Side-chain requirements of a nanobody designed against a cyclophilin TM1367-like domain

The target was a cyclophilin TM1367-like domain-containing protein from Nitrososphaerota, possibly represented here by a single domain.

Target sequence: MRKAVSLEFSELHEKVIIELDDSQSPKTVRAIINNLPIKVTVNRWGDELYTDETPVKAGEENAKSVVSLLDVAYWPEGSALCFFYGLTPISKQGKILPYSPVNIIGRIMSKPTANIQEFLKSVEKTHVSNKVPVTLSQL

Starting nanobody sequence: QVQLQESGGGLVQAGGSLRLSCAASGNIKSIRLMGWYRQAPGKEREFVAAINWNDNTHYADSVKGRFTISRDNAKNTVYLQMNSLKPEDTAVYYCASGKTRYWGQGTQVTVSS

Modelled complex:
């Protein structure tokens, strides 16, 4: 099952389309869908964006220690969603390494209106002084 | 909420050593990655080292072999042992937790030639 959802950055006036895909983590994807809409804040960690703790509770489910560019994942340790726009600070040899194993739940399907690096910088600036609110919701 | 306090910075000659400490307080069980970042004047803050919940460590290439991160869980403290210091290591060093969610106020390290 694949399902399009939107990730809206209300303060940045950006909206990103994510395709949820249950092929690797069906229990996790179901739990995410059952909790929509999810309102949380977003932080930057290298070229990863990740949320504060969500209401979604799930354990590791085919969890990965290496991810692909534009993967969306659920991070069981932080009960959080992760959006991989590039390398994390612990990445090596061109491989994108999450903080700890993550359940792959989908993929980023659209670009923000700003270029990727300007988008990530806008999140970083507000992250230091303010949390960046986002809403994940059904389309 | 987590509060982080760095200490141990100072002035040292090239080739010397310093040990930085980062004392954590608050809800530290829910935040398992501790890390060090640094910012030199006119540059972006850059990653230095991290230690995760199972004591796996990660280092920036520029410090690998010279810096060692360690943790004392009884004291809720993370250390950065900096050996063979170079003038290029001069920066404000920041401790961070929860990836980059919580930051300390920074401690200045100055390496003279």
């Amino acid at each position: 099952m694949r399902k399009a959802v939107s990730l809206e950055f209300s303060e940045l006036h950006e909206k990103v389309i994510i395709e949820l895909d249950d092929s690797q983590s069906p229990k996790t994807v179901r739990a995410i869908i059952n909790n929509l809409p999810i309102k949380v804040t977003v932080n930057r960690w290298g070229d990863e964006l990740y949320t504060d703790e969500t209401p979604v509770k799930a354990g590791e489910e085919n969890a990965k220690s290496v991810v692909s560019l534009l993967d969306v994942a659920y991070w069981p340790e932080g009960s959080a969603l992760c959006f991989f726009y590039g390398l994390t600070p612990i990445s090596k040899q061109g491989k994108i390494l999450p903080y700890s194993p993550v359940n792959i739940i989908g993929r980023i399907m659209s670009k923000p209106t700003a270029n990727i690096q300007e988008f990530l910088k806008s999140v970083e600036k507000t992250h230091v002084s303010n949390k960046v609110p986002v809403t994940l919701s059904q389309l | 909420q987590v509060q982080l306090q760095e200490s141990g910075g100072g002035l040292v000659q090239a080739g010397g050593s310093l040990r930085l400490s980062c004392a954590a307080s608050g809800n530290i069980k829910s935040i398992r990655l501790m890390g060090w970042y640094r910012q030199a004047p006119g540059k972006e803050r850059e990653f230095v080292a991290a230690i995760n919940w199972n004591d796996n460590t990660h280092y920036a290439d520029s410090v690998k072999g010279r810096f060692t991160i360690s943790r004392d869980n009884a004291k809720n403290t993370v250390y950065l042992q900096m050996n063979s210091l170079k003038p290029e290591d001069t920066a404000v060093y920041y401790c961070a937790s929860g990836k980059t969610r919580y930051w300390g106020q920074g401690t200045q390290v100055t390496v003279s030639s």

The site comprised target strand residues, including Trp45, Glu48, Tyr50 and Trp75, helical Glu77, and loop residues such as Asp52, Ile90 and Tyr99. Both chains are numbered sequentially, without an antibody numbering scheme. All structures and effects on binding were computed, and are plausible estimates rather than measurements. The starting design, the first running best, had no reliable placement on the target.

Trial 1 introduced T100I in CDR3, and predicted affinity decreased. The mutation replaced a hydroxyl-bearing side chain with a larger, nonpolar one. Neither design docked convincingly, so contacts could not explain the difference.

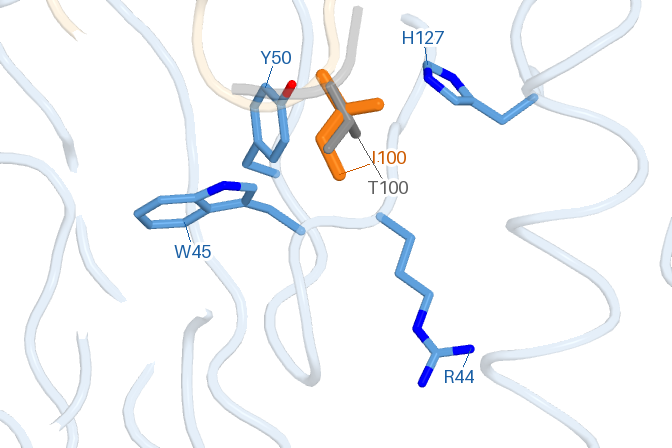
T100I near target Arg44, Trp45 and Tyr50, with the old side chain gray, the new one orange and target residues blue. Here and below, any dashes link polar atoms that lie close in one sampled model; the text follows the consensus of the predictions, so the two can differ.

Trial 2 made G98L, also in CDR3, and gave a predicted gain. A defined pose emerged, with the new Leu98 lying against target Trp75. Leucine probably supplied nonpolar surface that glycine lacked, and may also have restrained the loop. This variant became the running best.

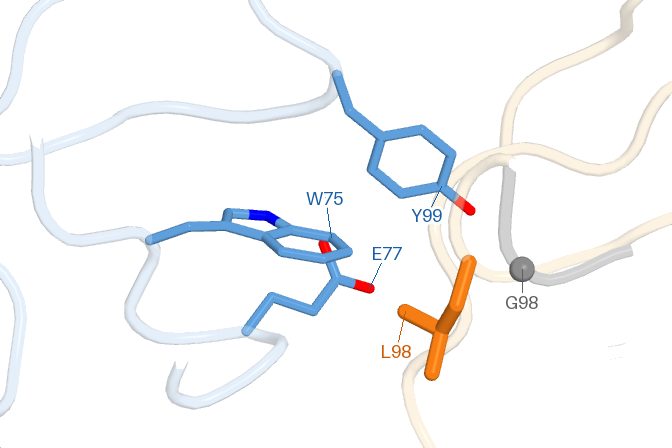
G98L with target Trp75, Glu77 and Tyr99.

In trial 3, W53R in CDR2 increased predicted affinity greatly. Trp53 had made no persistent contact, whereas Arg53 lay against target Glu77 and formed a salt bridge with it. The pose shifted: binder Arg32 relinquished Glu77, binder Leu33 exchanged a backbone hydrogen bond to target Tyr99 for packing on Trp75 and Glu77, and framework Phe47 reached target Ile90. The new charge pair plausibly anchored this arrangement, and the mutation was kept.

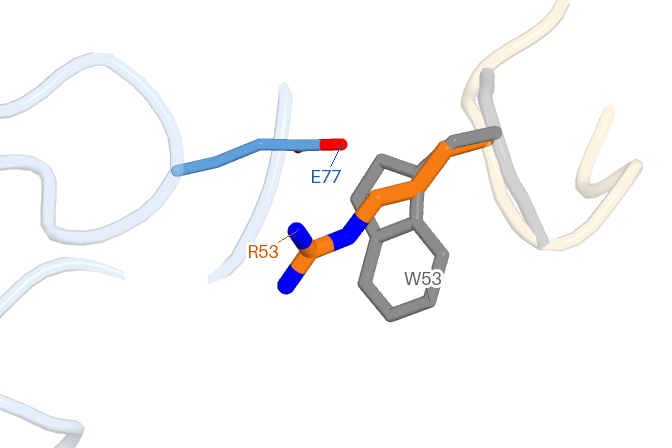
W53R with target Glu77, the old binder laid onto the new pose.

Trial 4, T100V, was predicted to destabilize the complex severely. Thr100 had formed a backbone hydrogen bond to target Tyr50, and the variant had no reliable pose. Valine is nearly the same shape as threonine, so this result and the earlier one with isoleucine suggested that the hydroxyl mattered, although the backbone bond alone did not explain why.

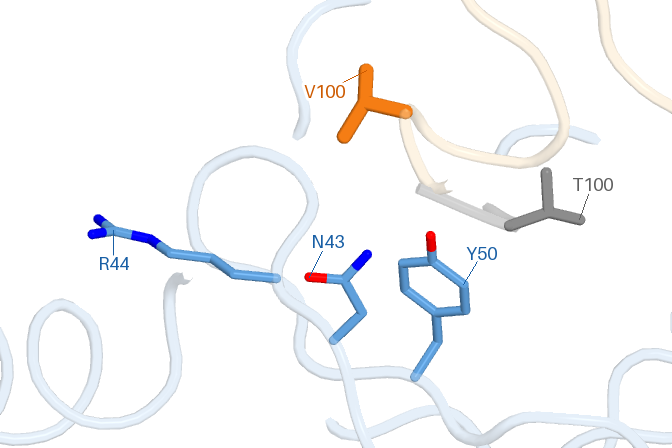
T100V with target Asn43, Arg44 and Tyr50, the variant laid onto the earlier design's pose.

Trial 5 combined R53Y, L98I and R101S, and was far inferior by the score. Binder Arg53 had paired with target Glu77, and Arg101 in CDR3 had paired with Asp52 while resting against Lys131. Leu98 only grazed target Tyr50 at this stage. The variant could not be placed with confidence. Removing two salt bridges was a likely cause, but the mutations could not be judged separately.

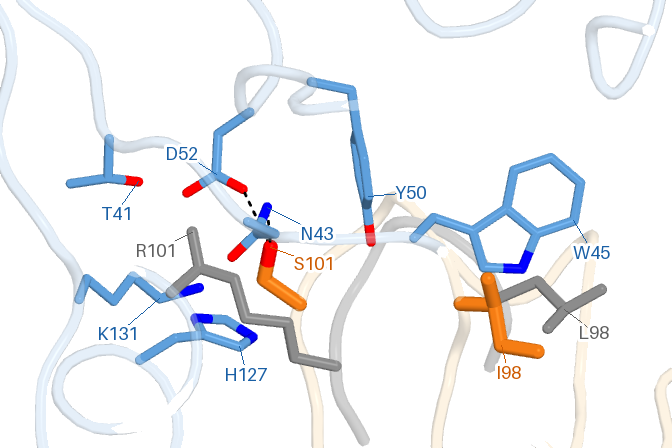
R101S and L98I with target Trp45, Tyr50, Asp52 and Lys131.

Trial 6 changed CDR3 through L98I, K99F and R101N, with a large predicted loss. Binder Lys99 had lain among target Trp45, Tyr50, Trp75 and Tyr99 and formed a salt bridge with Glu48. Such a setting suits lysine, whose hydrocarbon stem can pack against rings while its tip meets an acid. The variant lacked the charges at both 99 and 101, which may together explain why no dependable pose remained.

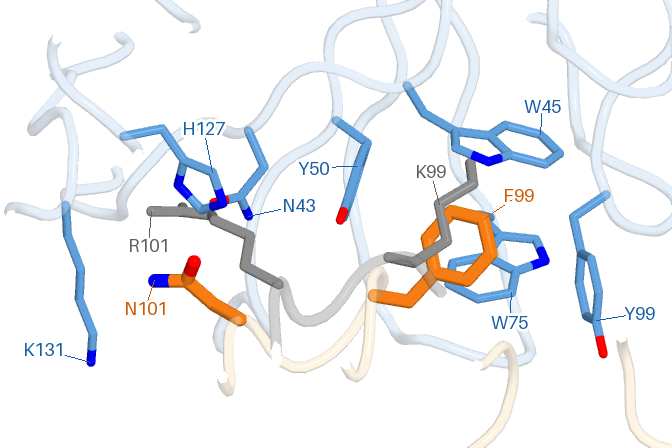
K99F and R101N with target Trp45, Tyr50, Trp75 and Tyr99.

With L33I in CDR1, trial 7 decreased predicted affinity. Leu33 had packed on target Trp75, Glu77 and Tyr99, but Ile33 missed Glu77. Binder Arg32 gained contacts with target Glu53, Glu77 and Gly78, while the Arg53 salt bridge and the Thr100 backbone bond to target Tyr50 disappeared. In this background, isoleucine's branching near the backbone apparently unsettled neighboring interactions.

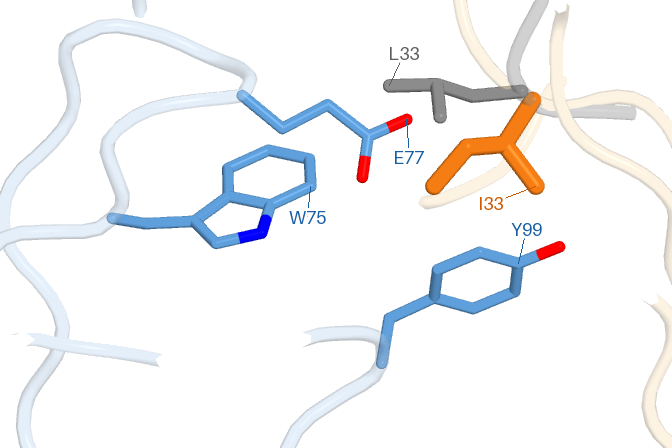
L33I with target Trp75, Glu77 and Tyr99.

Trial 8 combined S30F, L33I and H58Y, and was predicted to stabilize the complex. In CDR1, Phe30 brushed target Glu53, where serine had made no lasting contact, and Ile33 now retained all three of leucine's partners. In CDR2, Tyr58 kept histidine's contact with target Ile90 and added Lys92, presumably through its longer reach. The effect of isoleucine thus seemed to depend on context. All three mutations entered the running best.

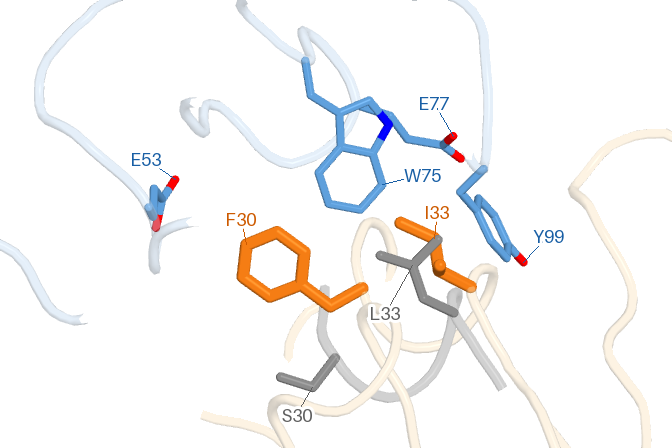
L33I and S30F with target Glu53, Trp75, Glu77 and Tyr99.

In trial 9, R101W brought a large predicted loss. Binder Arg101 had made a backbone hydrogen bond to target Tyr50 and a salt bridge with Asp52, despite the like charge of nearby Lys131. With tryptophan, the model found no convincing pose. A bulky, neutral ring probably could not replace the pairing with Asp52, consistent with the earlier serine and asparagine variants.

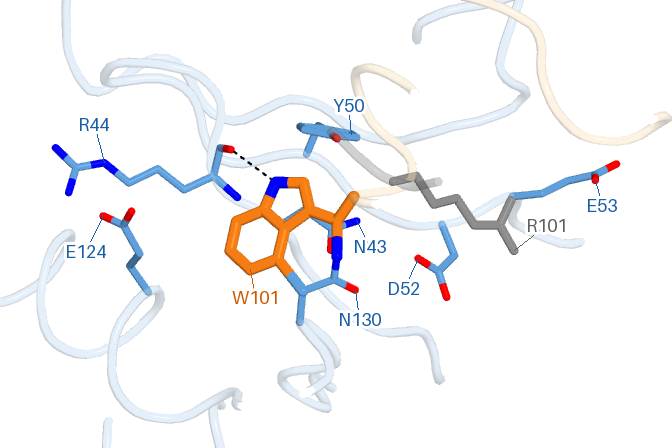
R101W with target Arg44, Tyr50, Asp52 and Glu53.

Trial 10, M34F in CDR1, was inferior by the score. Both side chains made only marginal contact with target Tyr99, but binder Tyr58 lost its packing on Lys92. This position usually faces the nanobody core, so the rigid ring may have acted indirectly.

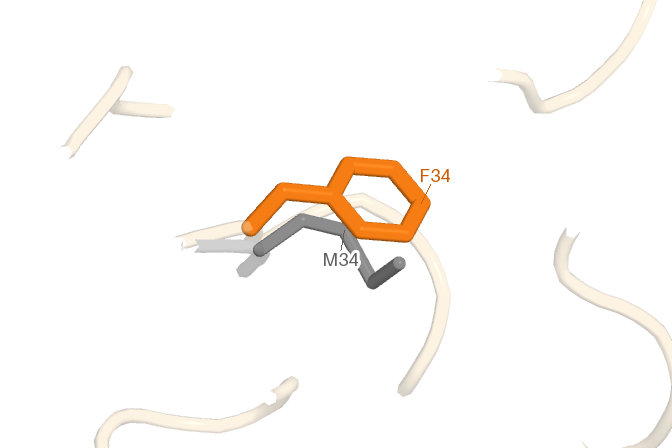
M34F, with no target residue close enough to be drawn.

Trial 11 made the reversion F30S, and predicted affinity fell sharply. The design lost its defined pose, although Phe30 had scarcely touched target Glu53. This isolated phenylalanine as important alongside Ile33 and Tyr58. So slight a contact did not explain the effect, and support for the shape of CDR1 was one possibility.

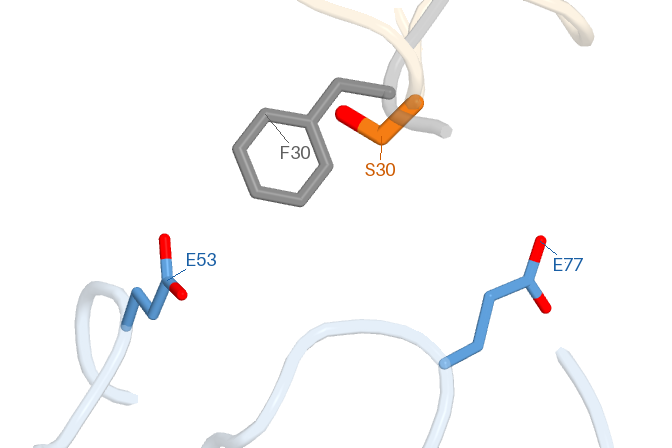
F30S with target Glu53 and Glu77.

Trial 12 joined K29E, M34F and R53N, which were predicted to destabilize the complex strongly. Position 29 made no sustained contact with either charge, and Phe34 stayed marginal. Asn53 lost the salt bridge to target Glu77, which binder Arg32 took over. Binder Ile33 left target Trp75 and gained a backbone bond to Tyr99, while Ile51 and Asn52 lost their contacts with that tyrosine. Removal of Arg53 plausibly contributed, but M34F had already been unfavorable alone.

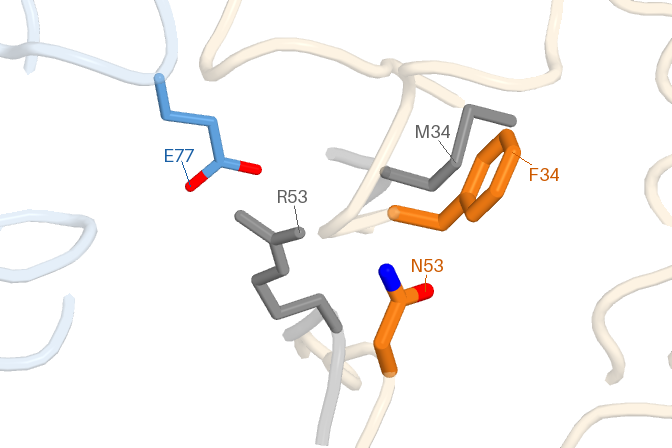
R53N and M34F with target Glu77.

The Y58H, K99F and R101N mutations of trial 13 decreased predicted affinity substantially. In a shifted pose, Phe99 contacted the same four target aromatics as lysine but could not pair with Glu48. Asn101 lost target Asp52 and Tyr50, only skimming Asn43 and Asn130, and His58 exchanged target Lys92 for Tyr99. The Arg53 salt bridge also broke, and binder Lys64 approached the like-charged target Lys92. Aromatic packing apparently could not offset these combined changes.

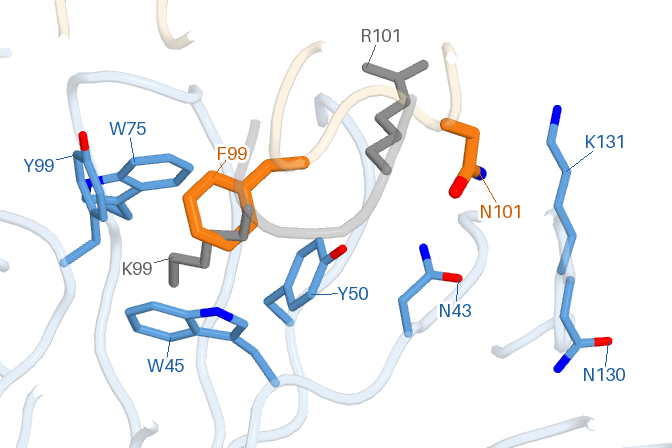
K99F and R101N with target Trp45, Tyr50, Trp75 and Tyr99.

Trial 14 introduced K99Y alone and was far inferior by the score. Lysine's aromatic contacts and salt bridge to target Glu48 gave way to an uncertain pose. Together with the phenylalanine variants, this suggested that the pocket favored a slender, positive side chain over another ring.

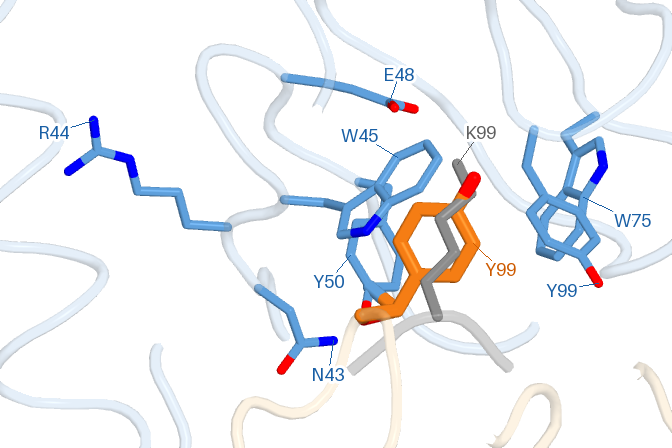
K99Y with target Trp45, Glu48, Tyr50, Trp75 and Tyr99.

Trial 15, L98P, produced a large predicted loss. Pro98 kept the backbone hydrogen bond to target Tyr50 but packed on Trp45 instead of Trp75. As the pose moved, binder Ile33 lost target Trp75 and Glu77, Ile51 lost its bond to Tyr99, and Arg32 engaged Glu77 and Tyr99. Like glycine, proline probably lacked leucine's reach toward Trp75, and it may also have distorted the loop.

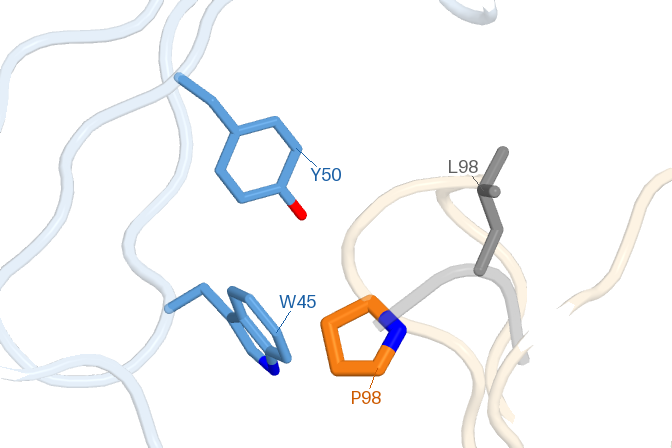
L98P with target Trp45 and Tyr50, the old binder laid onto the new pose.

The best design overall came from trial 8 and carried S30F, L33I, W53R, H58Y and G98L. Its predicted affinity was far above that of the start, and its modelled interface was moderately confident.

Final sequence: QVQLQESGGGLVQAGGSLRLSCAASGNIKFIRIMGWYRQAPGKEREFVAAINRNDNTYYADSVKGRFTISRDNAKNTVYLQMNSLKPEDTAVYYCASLKTRYWGQGTQVTVSS

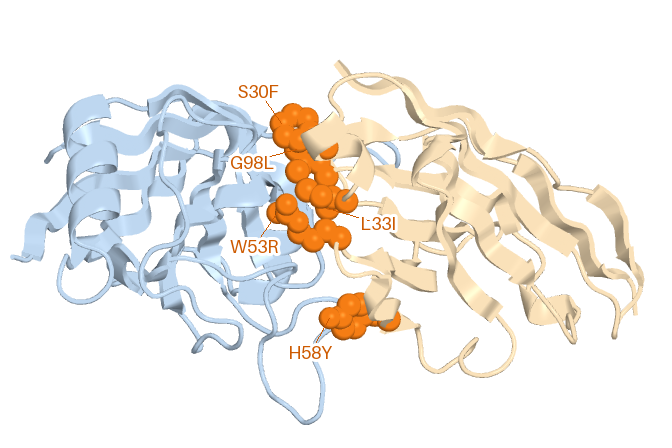
The final complex, with the target pale blue, the binder pale orange and side chains differing from the start as orange spheres.

The predictions favored a binder that covered the target's aromatic cluster and paired with its acids. Binder Lys99, Arg101 and Arg53 supplied positive charges for target Glu48, Asp52 and Glu77, respectively. Binder Leu98 and Ile33 provided aliphatic packing on target Trp75, while the small, polar Thr100 hydrogen-bonded to target Tyr50 and the Arg44 backbone. Binder Phe47 and Tyr58 set aromatic rings against the target's Ile90 loop, Tyr37 hydrogen-bonded to target Trp45, and Ile51 and Asn52 engaged target Tyr99. Binder Phe30 mattered despite minimal contact. The predictions disfavored neutral replacements at binder positions 53, 99 and 101, nonpolar residues at 100, glycine or proline at 98, phenylalanine at 34, and isoleucine at 33 without Phe30.